Biochemist: How does an antibody grip a surface where greasy side chains lie among charged and polar ones? That is the problem at this site on the putative snRNP Sm-like protein from a Nitrosopumilales archaeon.

The target sequence is: MSSDIVNILEGCINKVIRIRLRNNRMIRGTLQTFDIYMNLTLSKSEDITDDEAENLDHILLRGDNIIAVYLPDN

The starting Fv, numbered sequentially along each chain, is: VH: EVQLVESGGGLVQPGGSLRLSCAASGYDISNHWSHWVRQAPGKGLEWVGMIHVGMGKIRFNPNFKDRFTISADTSKNTAYLQMNSLRAEDTAVYYCATTTYKVLSLAYWGQGTLVTVSS VL: DIQMTQSPSSLSASVGDRVTITCKSSQSLYLSLLDIEGFAWYQQKPGKAPKLLIYWASKLLSGVPSRFSGSGSGTDFTLTISSLQPEDFATYYCQQNANPPWTFGQGTKVEIK

Modelled complex:
Amino acid sequence: MSSDIVNILEGCINKVIRIRLRNNRMIRGTLQTFDIYMNLTLSKSEDITDDEAENLDHILLRGDNIIAVYLPDN
Amino acid sequence: EVQLVESGGGLVQPGGSLRLSCAASGYDISNHWSHWVRQAPGKGLEWVGMIHVGMGKIRFNPNFKDRFTISADTSKNTAYLQMNSLRAEDTAVYYCATTTYKVLSLAYWGQGTLVTVSS
Amino acid sequence: DIQMTQSPSSLSASVGDRVTITCKSSQSLYLSLLDIEGFAWYQQKPGKAPKLLIYWASKLLSGVPSRFSGSGSGTDFTLTISSLQPEDFATYYCQQNANPPWTFGQGTKVEIK
């Protein structure tokens, strides 16, 4: 089985994405890199779970904490 | 075009130290895992370790952790393998290699640099 | 550590033969987050660096001849050369990249009669 997930993530490099975490927080940031374990690094990141966004700047998200990745709008 | 060029190999006495370099071109090493793999004469491949500067992560084969260190200089687009307390069994060709996003396996390899540890 | 065991250690075959090399891992290599197998096959000729042939167990790297194919999942993997050519004289290595430390099989030397 070829991995559509890898192709989609490659297409998101340098684009703004949103990520739902296991703790139900929503993160928005620019995808910089990922690895085979789906660890992500993001820049210009924000926690947007609540009405007031919190700046997180440059962060690493562990793959095992990610529930969903929301793609850029077409 | 992606290219990797190792350098720094040579003859060294037991107990000595040597630093190997892996000069990369055609991509930004800060965005990828850089790996070191070695092969003793007539033997198979042995993974030494890897570094991802952008993620701030380093992983080693436990057999080498106390004697070898891996680093990188992003301004020179170069990864390094520092080898200390060298032993005869460290005699090998040392390769650097990297993954790509599409493949996530060691798609690009350098030509290798020979390290000989002998009195 | 995940151990990788190849079979056979060496083989001899004639040009045109179908060749099969197997590799067994001590643990499953399935990576559910990216939905891939953390498993690859490499070819190495004397005096040269290894070359990646197959990644994610079954995906053929661009530029590799189509006579090479990979199959398997979990713990059992196979490399097949459908019609052996003289340039396929080499040693073949399997490798897992599912869990560090990354490990290679011991190699399979393919000799052409």

Structural biologist: Every structure and outcome here is a model's view of the interface, computed rather than measured.

Biochemist: Round one changes VH Leu104 to Val, VL Leu33 to Asn and VL Pro100 to Gly. Good or bad for binding?

Structural biologist: Very bad, by prediction. In the parent sequence, VH Leu104 in CDR-H3 meets target Val6 and Ile36, VL Leu33 in CDR-L1 meets target Met38 and Gly63, and VL Pro100 in CDR-L3 meets target Tyr37. The variant has no reliable placement, perhaps because each substitution removes nonpolar surface.

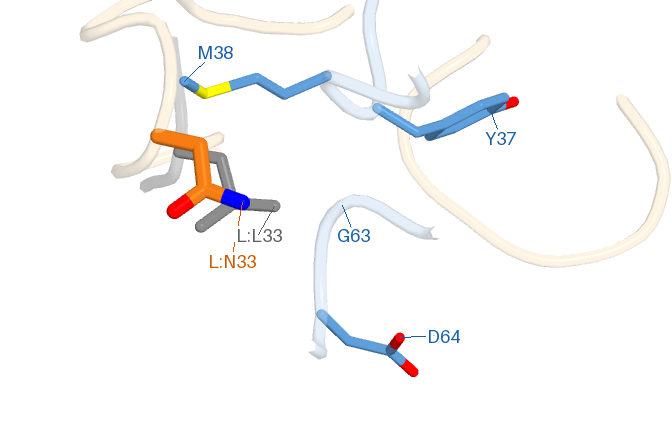
VL Leu33 to Asn near target Met38 and Gly63, with the old side chain gray, the new one orange and target residues blue. In every panel, a dashed line is a polar contact in that particular model; the text follows the consensus of the predictions, so the two can differ.

Biochemist: Should I prioritize VL Leu34 to Val, Asn99 to Trp, Pro100 to Met and Trp102 to Leu?

Structural biologist: No, predicted binding falls steeply. VL Leu34 in CDR-L1 rests against target Val6, Ile36 and Met38. In CDR-L3, VL Asn99 grazes target Tyr37, Pro100 leans on it and Trp102 hydrogen-bonds to it, which leucine's side chain cannot do. No convincing complex emerges.

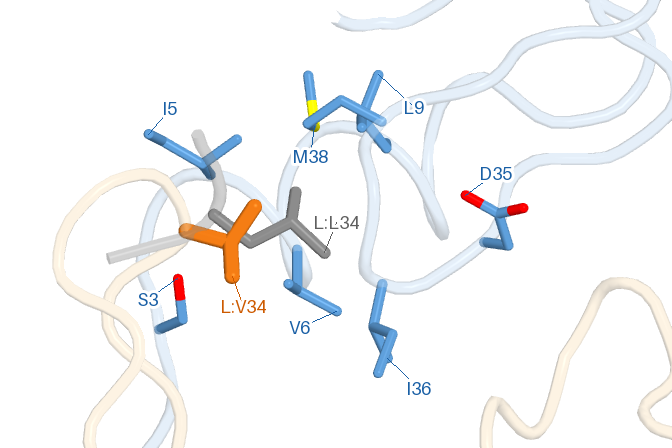
VL Leu34 to Val near target Val6, Ile36 and Met38.

Biochemist: Would VH Gly54 to His and Met55 to Glu, with VL Leu33 to Arg and Leu34 to Ala, tighten or loosen the grip?

Structural biologist: Loosen it greatly, the model predicts. In CDR-H2, VH Gly54 hardly reaches the target, but Met55 lies across target Thr33, Phe34, Asp35, Asn39 and Thr41. Glutamate could repel that aspartate, while both VL substitutions give up leucine packing. The new arrangement is too uncertain to check.

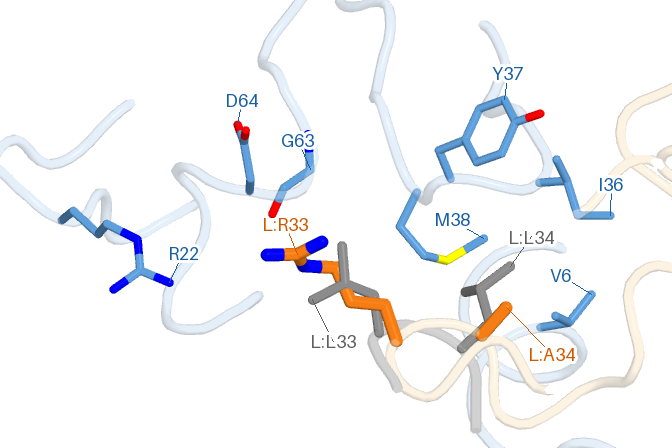
VL Leu33 to Arg and Leu34 to Ala near target Ile36, Met38 and Asp64.

Biochemist: Should I avoid VH Tyr101 to Arg, Lys102 to Asn and Leu104 to Phe, with VL Leu34 to Ile?

Structural biologist: Yes, expected binding drops sharply. In CDR-H3, VH Tyr101 covers target Glu10, Ile13 and Phe34, and VH Lys102 also touches that glutamate. Both change character, while the leucine positions facing target Val6 change shape. With no dependable structure, I cannot separate those effects.

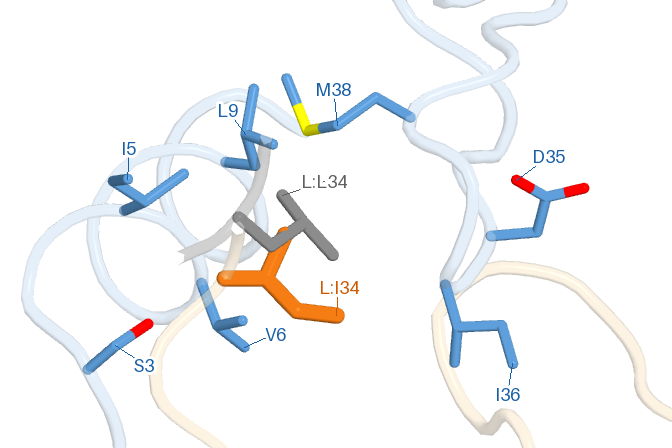
VL Leu34 to Ile near target Val6, Ile36 and Met38.

Biochemist: Suppose VH carries Asn31 to Lys, Gly54 to Leu, Met55 to Phe and Gly56 to Ser. Is it a poorer binder?

Structural biologist: No, a better one by prediction, and it becomes the parent sequence. In CDR-H1, VH Lys31 makes a backbone hydrogen bond with target Thr33, where asparagine simply rested. VH Leu54 reaches target Gln32 and Thr33, and VH Phe55 adds target Leu40 and Leu60 to methionine's contacts. VH Ser56 makes no lasting contact. Elsewhere, target Thr33 loses VH His52 but gains a hydrogen bond from VH Tyr101. Fuller coverage of this strand surface may explain the gain, though no substitution is isolated.

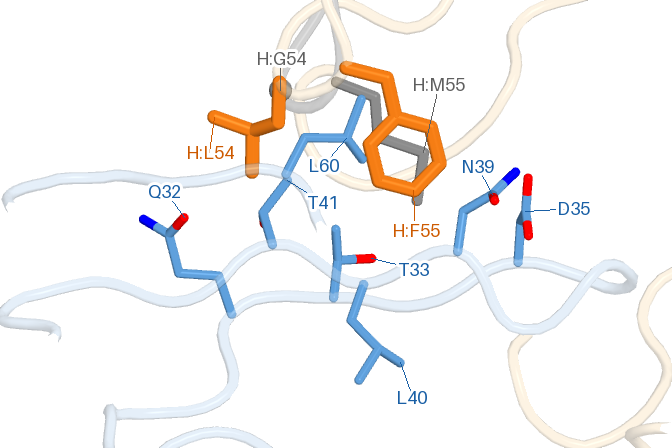
VH Met55 to Phe and Gly54 to Leu near target Gln32, Thr33 and Leu60.

Biochemist: Next come VH Trp33 to Phe and Phe55 to Tyr, with VL Ile36 to Leu and Lys59 to Arg. Good or bad?

Structural biologist: Decidedly bad in the prediction, with no settled binding mode. VH Trp33 in CDR-H1 hydrogen-bonds to target Asp35, and phenylalanine lacks that donor. Tyrosine adds a hydroxyl where VH Phe55 fits closely, and leucine reshapes the CDR-L1 contact with target Ile36. VL Lys59 in CDR-L2 only skims the target's N-terminus.

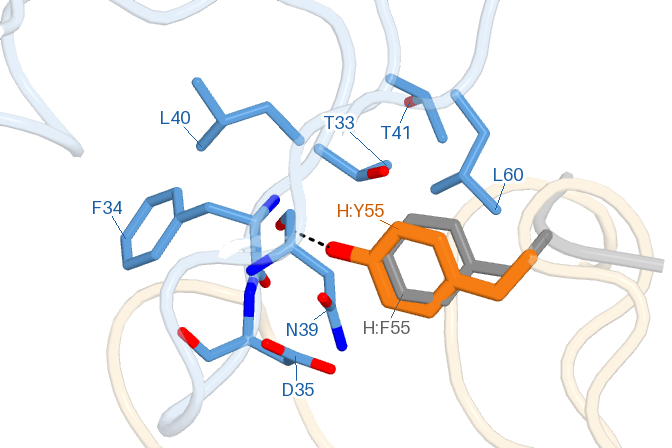
VH Phe55 to Tyr near target Asp35, Leu40 and Leu60.

Biochemist: Are VL Leu31 to Tyr, Leu33 to Tyr, Lys59 to Trp and Pro100 to Trp worth prioritizing?

Structural biologist: No, computed binding is much weaker. VL Leu31 in CDR-L1 sits against target Ile36 and Tyr37, with VL Leu33 and Pro100 on the same target loop and its neighbors. Large rings might crowd it, but the model cannot place this variant.

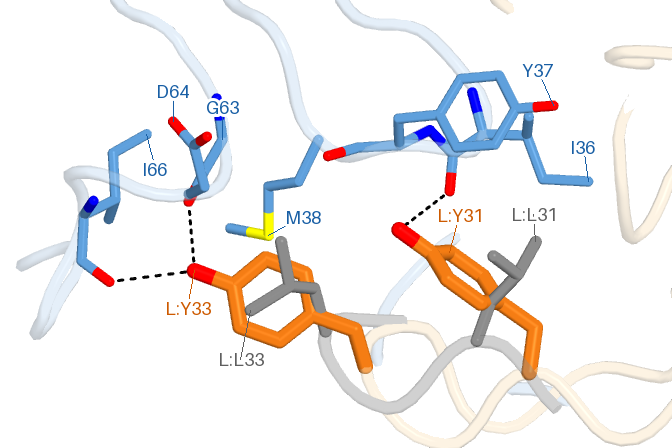
VL Leu33 to Tyr and Leu31 to Tyr near target Ile36, Tyr37 and Met38.

Biochemist: Do VL Leu31 to Ile, Leu33 to Arg, Ala98 to Thr and Pro100 to Ser tighten the hold or loosen it?

Structural biologist: They are expected to loosen it severely. VL Leu31, Pro100 and, faintly, Ala98 in CDR-L3 all touch target Tyr37. Altered branching and lost proline rigidity could disturb that cradle, while arginine replaces the leucine on target Met38. No trustworthy geometry remains.

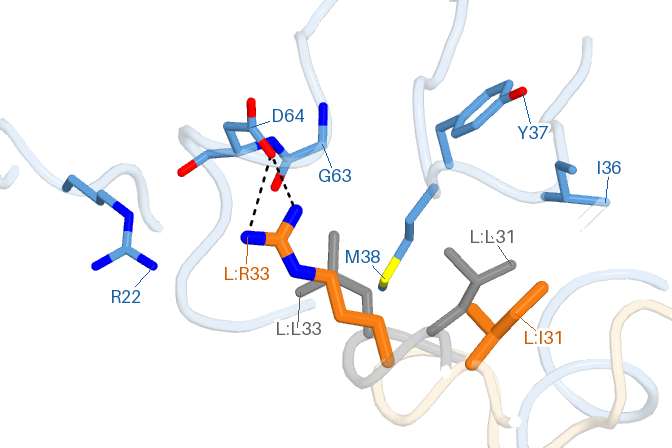
VL Leu33 to Arg and Leu31 to Ile near target Tyr37, Met38 and Asp64.

Biochemist: Should VH Phe55 to Gln and Tyr101 to Leu, with VL Leu33 to Ile, be avoided?

Structural biologist: As a set, yes: predicted binding plunges and the docking is unresolved. Glutamine puts a polar amide where VH Phe55 meets target Phe34 and Leu60. VH Leu101 cannot keep tyrosine's hydrogen bond to target Thr33, and VL Ile33 branches differently beside target Met38. Any could contribute.

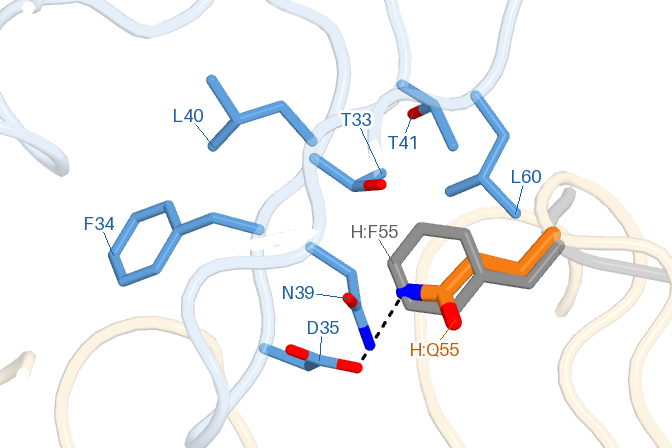
VH Phe55 to Gln near target Phe34, Asp35 and Leu60.

Biochemist: Suppose we have VH Phe55 to Glu, with VL Gly38 to Ala, Lys59 to Asn and Ala98 to Val. Does it bind more poorly?

Structural biologist: Yes, the prediction is poorer. VH Glu55 retains only target Asp35 and Leu60, and brings its negative charge close to that aspartate. The hydrogen bonds from VH Lys31, Trp33 and Tyr101 disappear. VL Asn59 and Val98 gain backbone hydrogen bonds with target Met1 and Tyr37, respectively, while VL Ala38 in CDR-L1 brushes target Ile36 as glycine does. Repulsion and lost packing probably outweigh those gains.

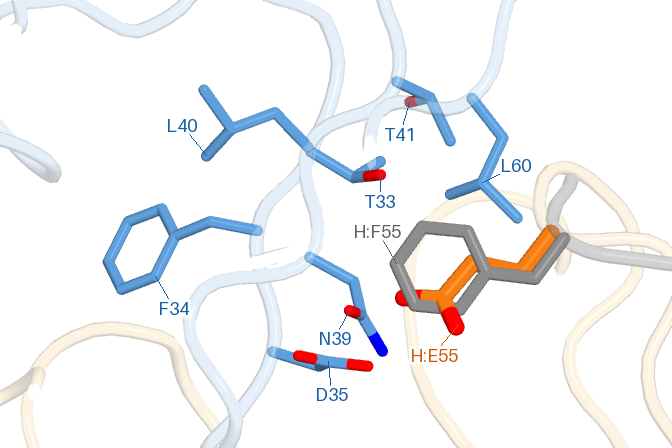
VH Phe55 to Glu near target Asp35 and Leu60.

Biochemist: Are VL Leu33 to Met, Leu34 to Val and Ala98 to Leu good or bad?

Structural biologist: Strongly unfavorable, as modelled, with no credible complex. VL Leu34 now spans target Ile5, Val6, Ile36 and Met38, and valine may be too short. But VL Met33 also alters the contact with target Met38, and VL Leu98 adds bulk near target Tyr37.

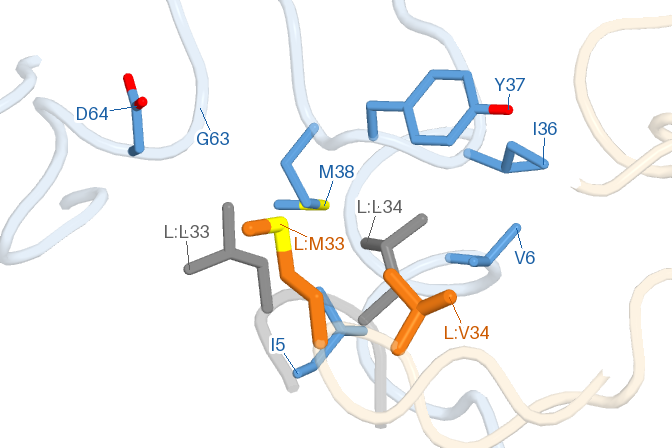
VL Leu34 to Val and Leu33 to Met near target Val6, Ile36 and Met38.

Biochemist: Should I give priority to VH Phe55 to Tyr and Lys102 to Arg, with VL Leu33 to Ile and Asn99 to Arg?

Structural biologist: No, expected binding falls a long way. VH Lys102 forms a salt bridge with target Glu10, and arginine keeps the charge, so that substitution offers no obvious explanation. VH Tyr55 and VL Ile33 each recur from earlier losing sets, and VL Arg99 adds bulk by target Tyr37. The placement is too doubtful to assign blame.

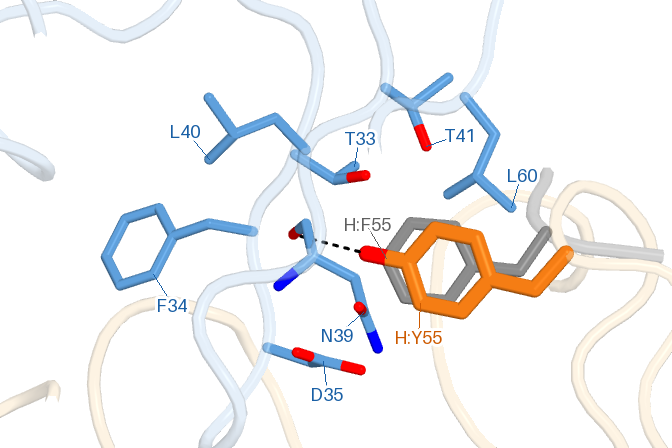
VH Phe55 to Tyr near target Asp35, Asn39 and Thr41.

Biochemist: Would VH Phe55 to Met and Tyr101 to Leu, with VL Leu33 to Lys, tighten or loosen the grip?

Structural biologist: Tighten it, by prediction, and this becomes the parent sequence. VL Lys33 keeps leucine's contacts with target Met38 and Gly63 and adds a salt bridge to target Asp64, as suits a hydrocarbon stem with a charged tip. VH Met55 gives up target Thr33 and Leu40 but holds the rest. VH Leu101 keeps target Ile13 and Phe34, losing Glu10 and Thr33. The salt bridge is a plausible contributor, although the substitutions arrive together. Evidently VH Leu101, also in round nine, can be accommodated.

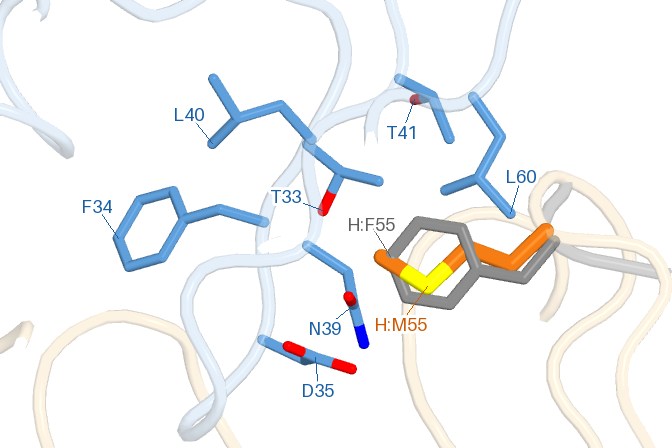
VH Phe55 to Met near target Phe34, Asp35 and Leu60.

Biochemist: Should I avoid VH Lys31 to Asn, Leu54 to Gly and Leu104 to Phe, with VL Lys33 to Leu?

Structural biologist: Yes, computed binding drops heavily. VH Asn31 loses the backbone hydrogen bond with target Thr33. VH Gly54 loses leucine's contact with target Gln32 and its backbone hydrogen bond with target His58. VL Leu33 forfeits the salt bridge. VH Phe104 touches the same residues as leucine, so the three reversions offer the more visible explanation.

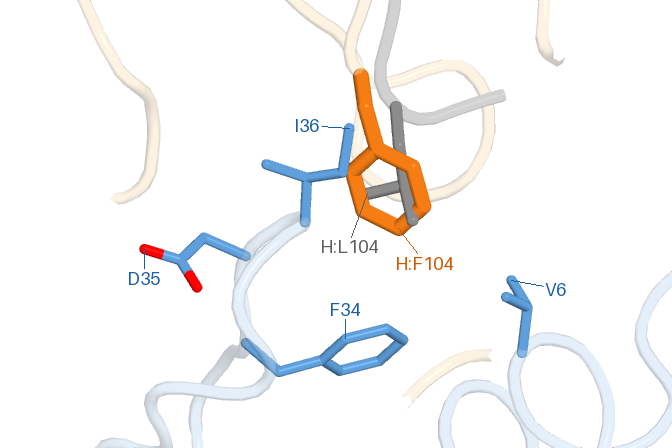
VH Leu104 to Phe near target Val6, Phe34, Asp35 and Ile36.

Biochemist: Suppose VH Met55 to Leu accompanies VL Lys33 to Val, Asp35 to Tyr and Gly38 to Leu. A poorer binder?

Structural biologist: Much poorer, the model suggests, and it finds no firm orientation. Valine cannot pair with target Asp64, and leucine may follow the strand surface less well than VH Met55. VL Asp35 and Gly38, both in CDR-L1, scarcely touch the target, but bulk there could distort their loop.

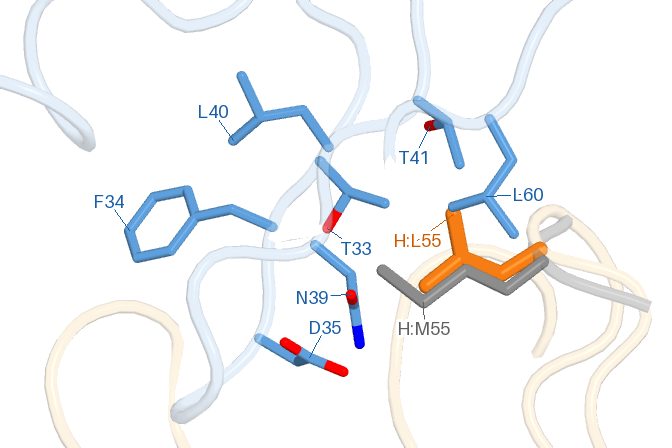
VH Met55 to Leu, laid onto the earlier design's pose, near target Phe34, Asn39 and Leu60.

Biochemist: What about VH Ser34 to Thr and Ser56 to Gly, with VL Ala57 to Gly: good or bad?

Structural biologist: Neither; predicted binding is about the same, and the parent sequence stays. These positions, in CDR-H1, CDR-H2 and CDR-L2, have no persistent target contact before or after, which probably explains the tolerance.

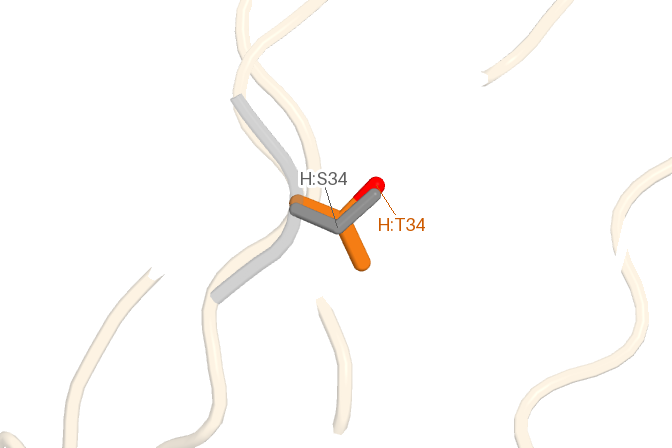
VH Ser34 to Thr, with no target residue close enough to be drawn.

Biochemist: Should I prioritize VH Leu54 to Ser, Lys102 to Ser and Leu104 to Arg, with VL Asp35 to His?

Structural biologist: No, modelled binding declines drastically. Arginine puts a charge where VH Leu104 nestles against target Val6, Phe34 and Ile36. The serines shorten side chains that reach target Gln32 and Glu10, while VL His35 alters a marginal contact with the target's N-terminus. These are inferences, since the variant's position is uncertain.

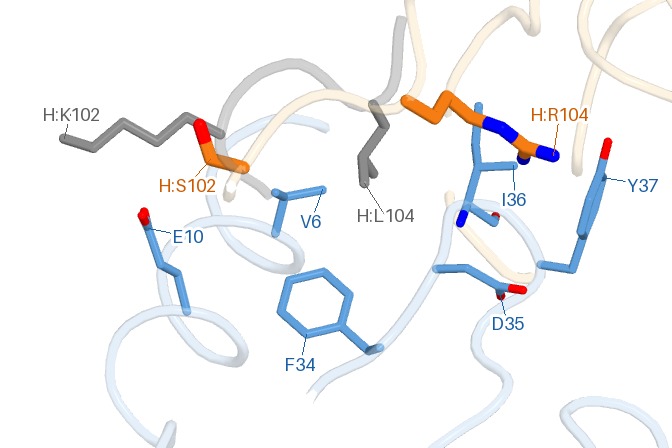
VH Leu104 to Arg and Lys102 to Ser, laid onto the earlier design's pose, near target Val6, Glu10 and Ile36.

Biochemist: Which design comes out best overall?

Structural biologist: The one from round thirteen, predicted to be far better than the start, with a confidently modelled interface. It carries VH Asn31 to Lys, Gly54 to Leu, Gly56 to Ser and Tyr101 to Leu, plus VL Leu33 to Lys. VH position 55 is methionine again.

Its sequence is: VH: EVQLVESGGGLVQPGGSLRLSCAASGYDISKHWSHWVRQAPGKGLEWVGMIHVLMSKIRFNPNFKDRFTISADTSKNTAYLQMNSLRAEDTAVYYCATTTLKVLSLAYWGQGTLVTVSS VL: DIQMTQSPSSLSASVGDRVTITCKSSQSLYLSKLDIEGFAWYQQKPGKAPKLLIYWASKLLSGVPSRFSGSGSGTDFTLTISSLQPEDFATYYCQQNANPPWTFGQGTKVEIK

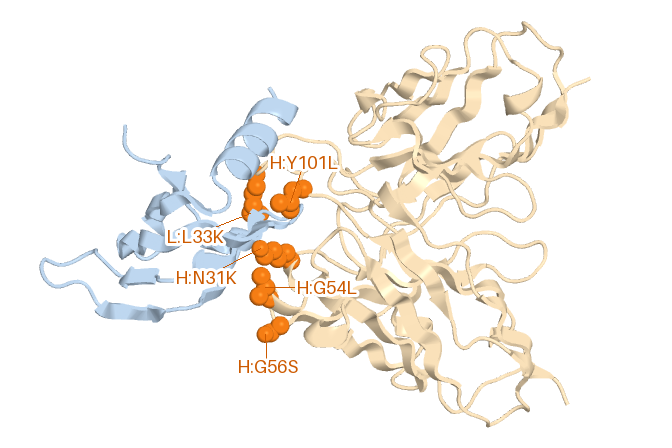
The whole final complex, with the target pale blue, the binder pale orange and side chains that differ from the start as orange spheres.

Biochemist: So what does this target want from a binder?

Structural biologist: The predictions favor a nonpolar center: leucines at VL 34 and VH 104 against target Val6 and Ile36, VH Leu101 against target Ile13 and Phe34, and methionine or phenylalanine at VH 55. Around it, they favor VH Lys31 and Leu54 along the target strand, VH Trp33 donating a hydrogen bond to target Asp35, and lysines at VL 33 and VH 102 facing target Asp64 and Glu10. Target Tyr37 is held by VL Asn97, Pro100 and Trp102.

They disfavor an acid at VH 55 beside target Asp35, shortening the central leucines, and remodelling the cradle around target Tyr37. Positive charge at VL 33 is no guarantee, since both sets with arginine there fare badly. Every round combines substitutions, so each single-position preference remains an inference.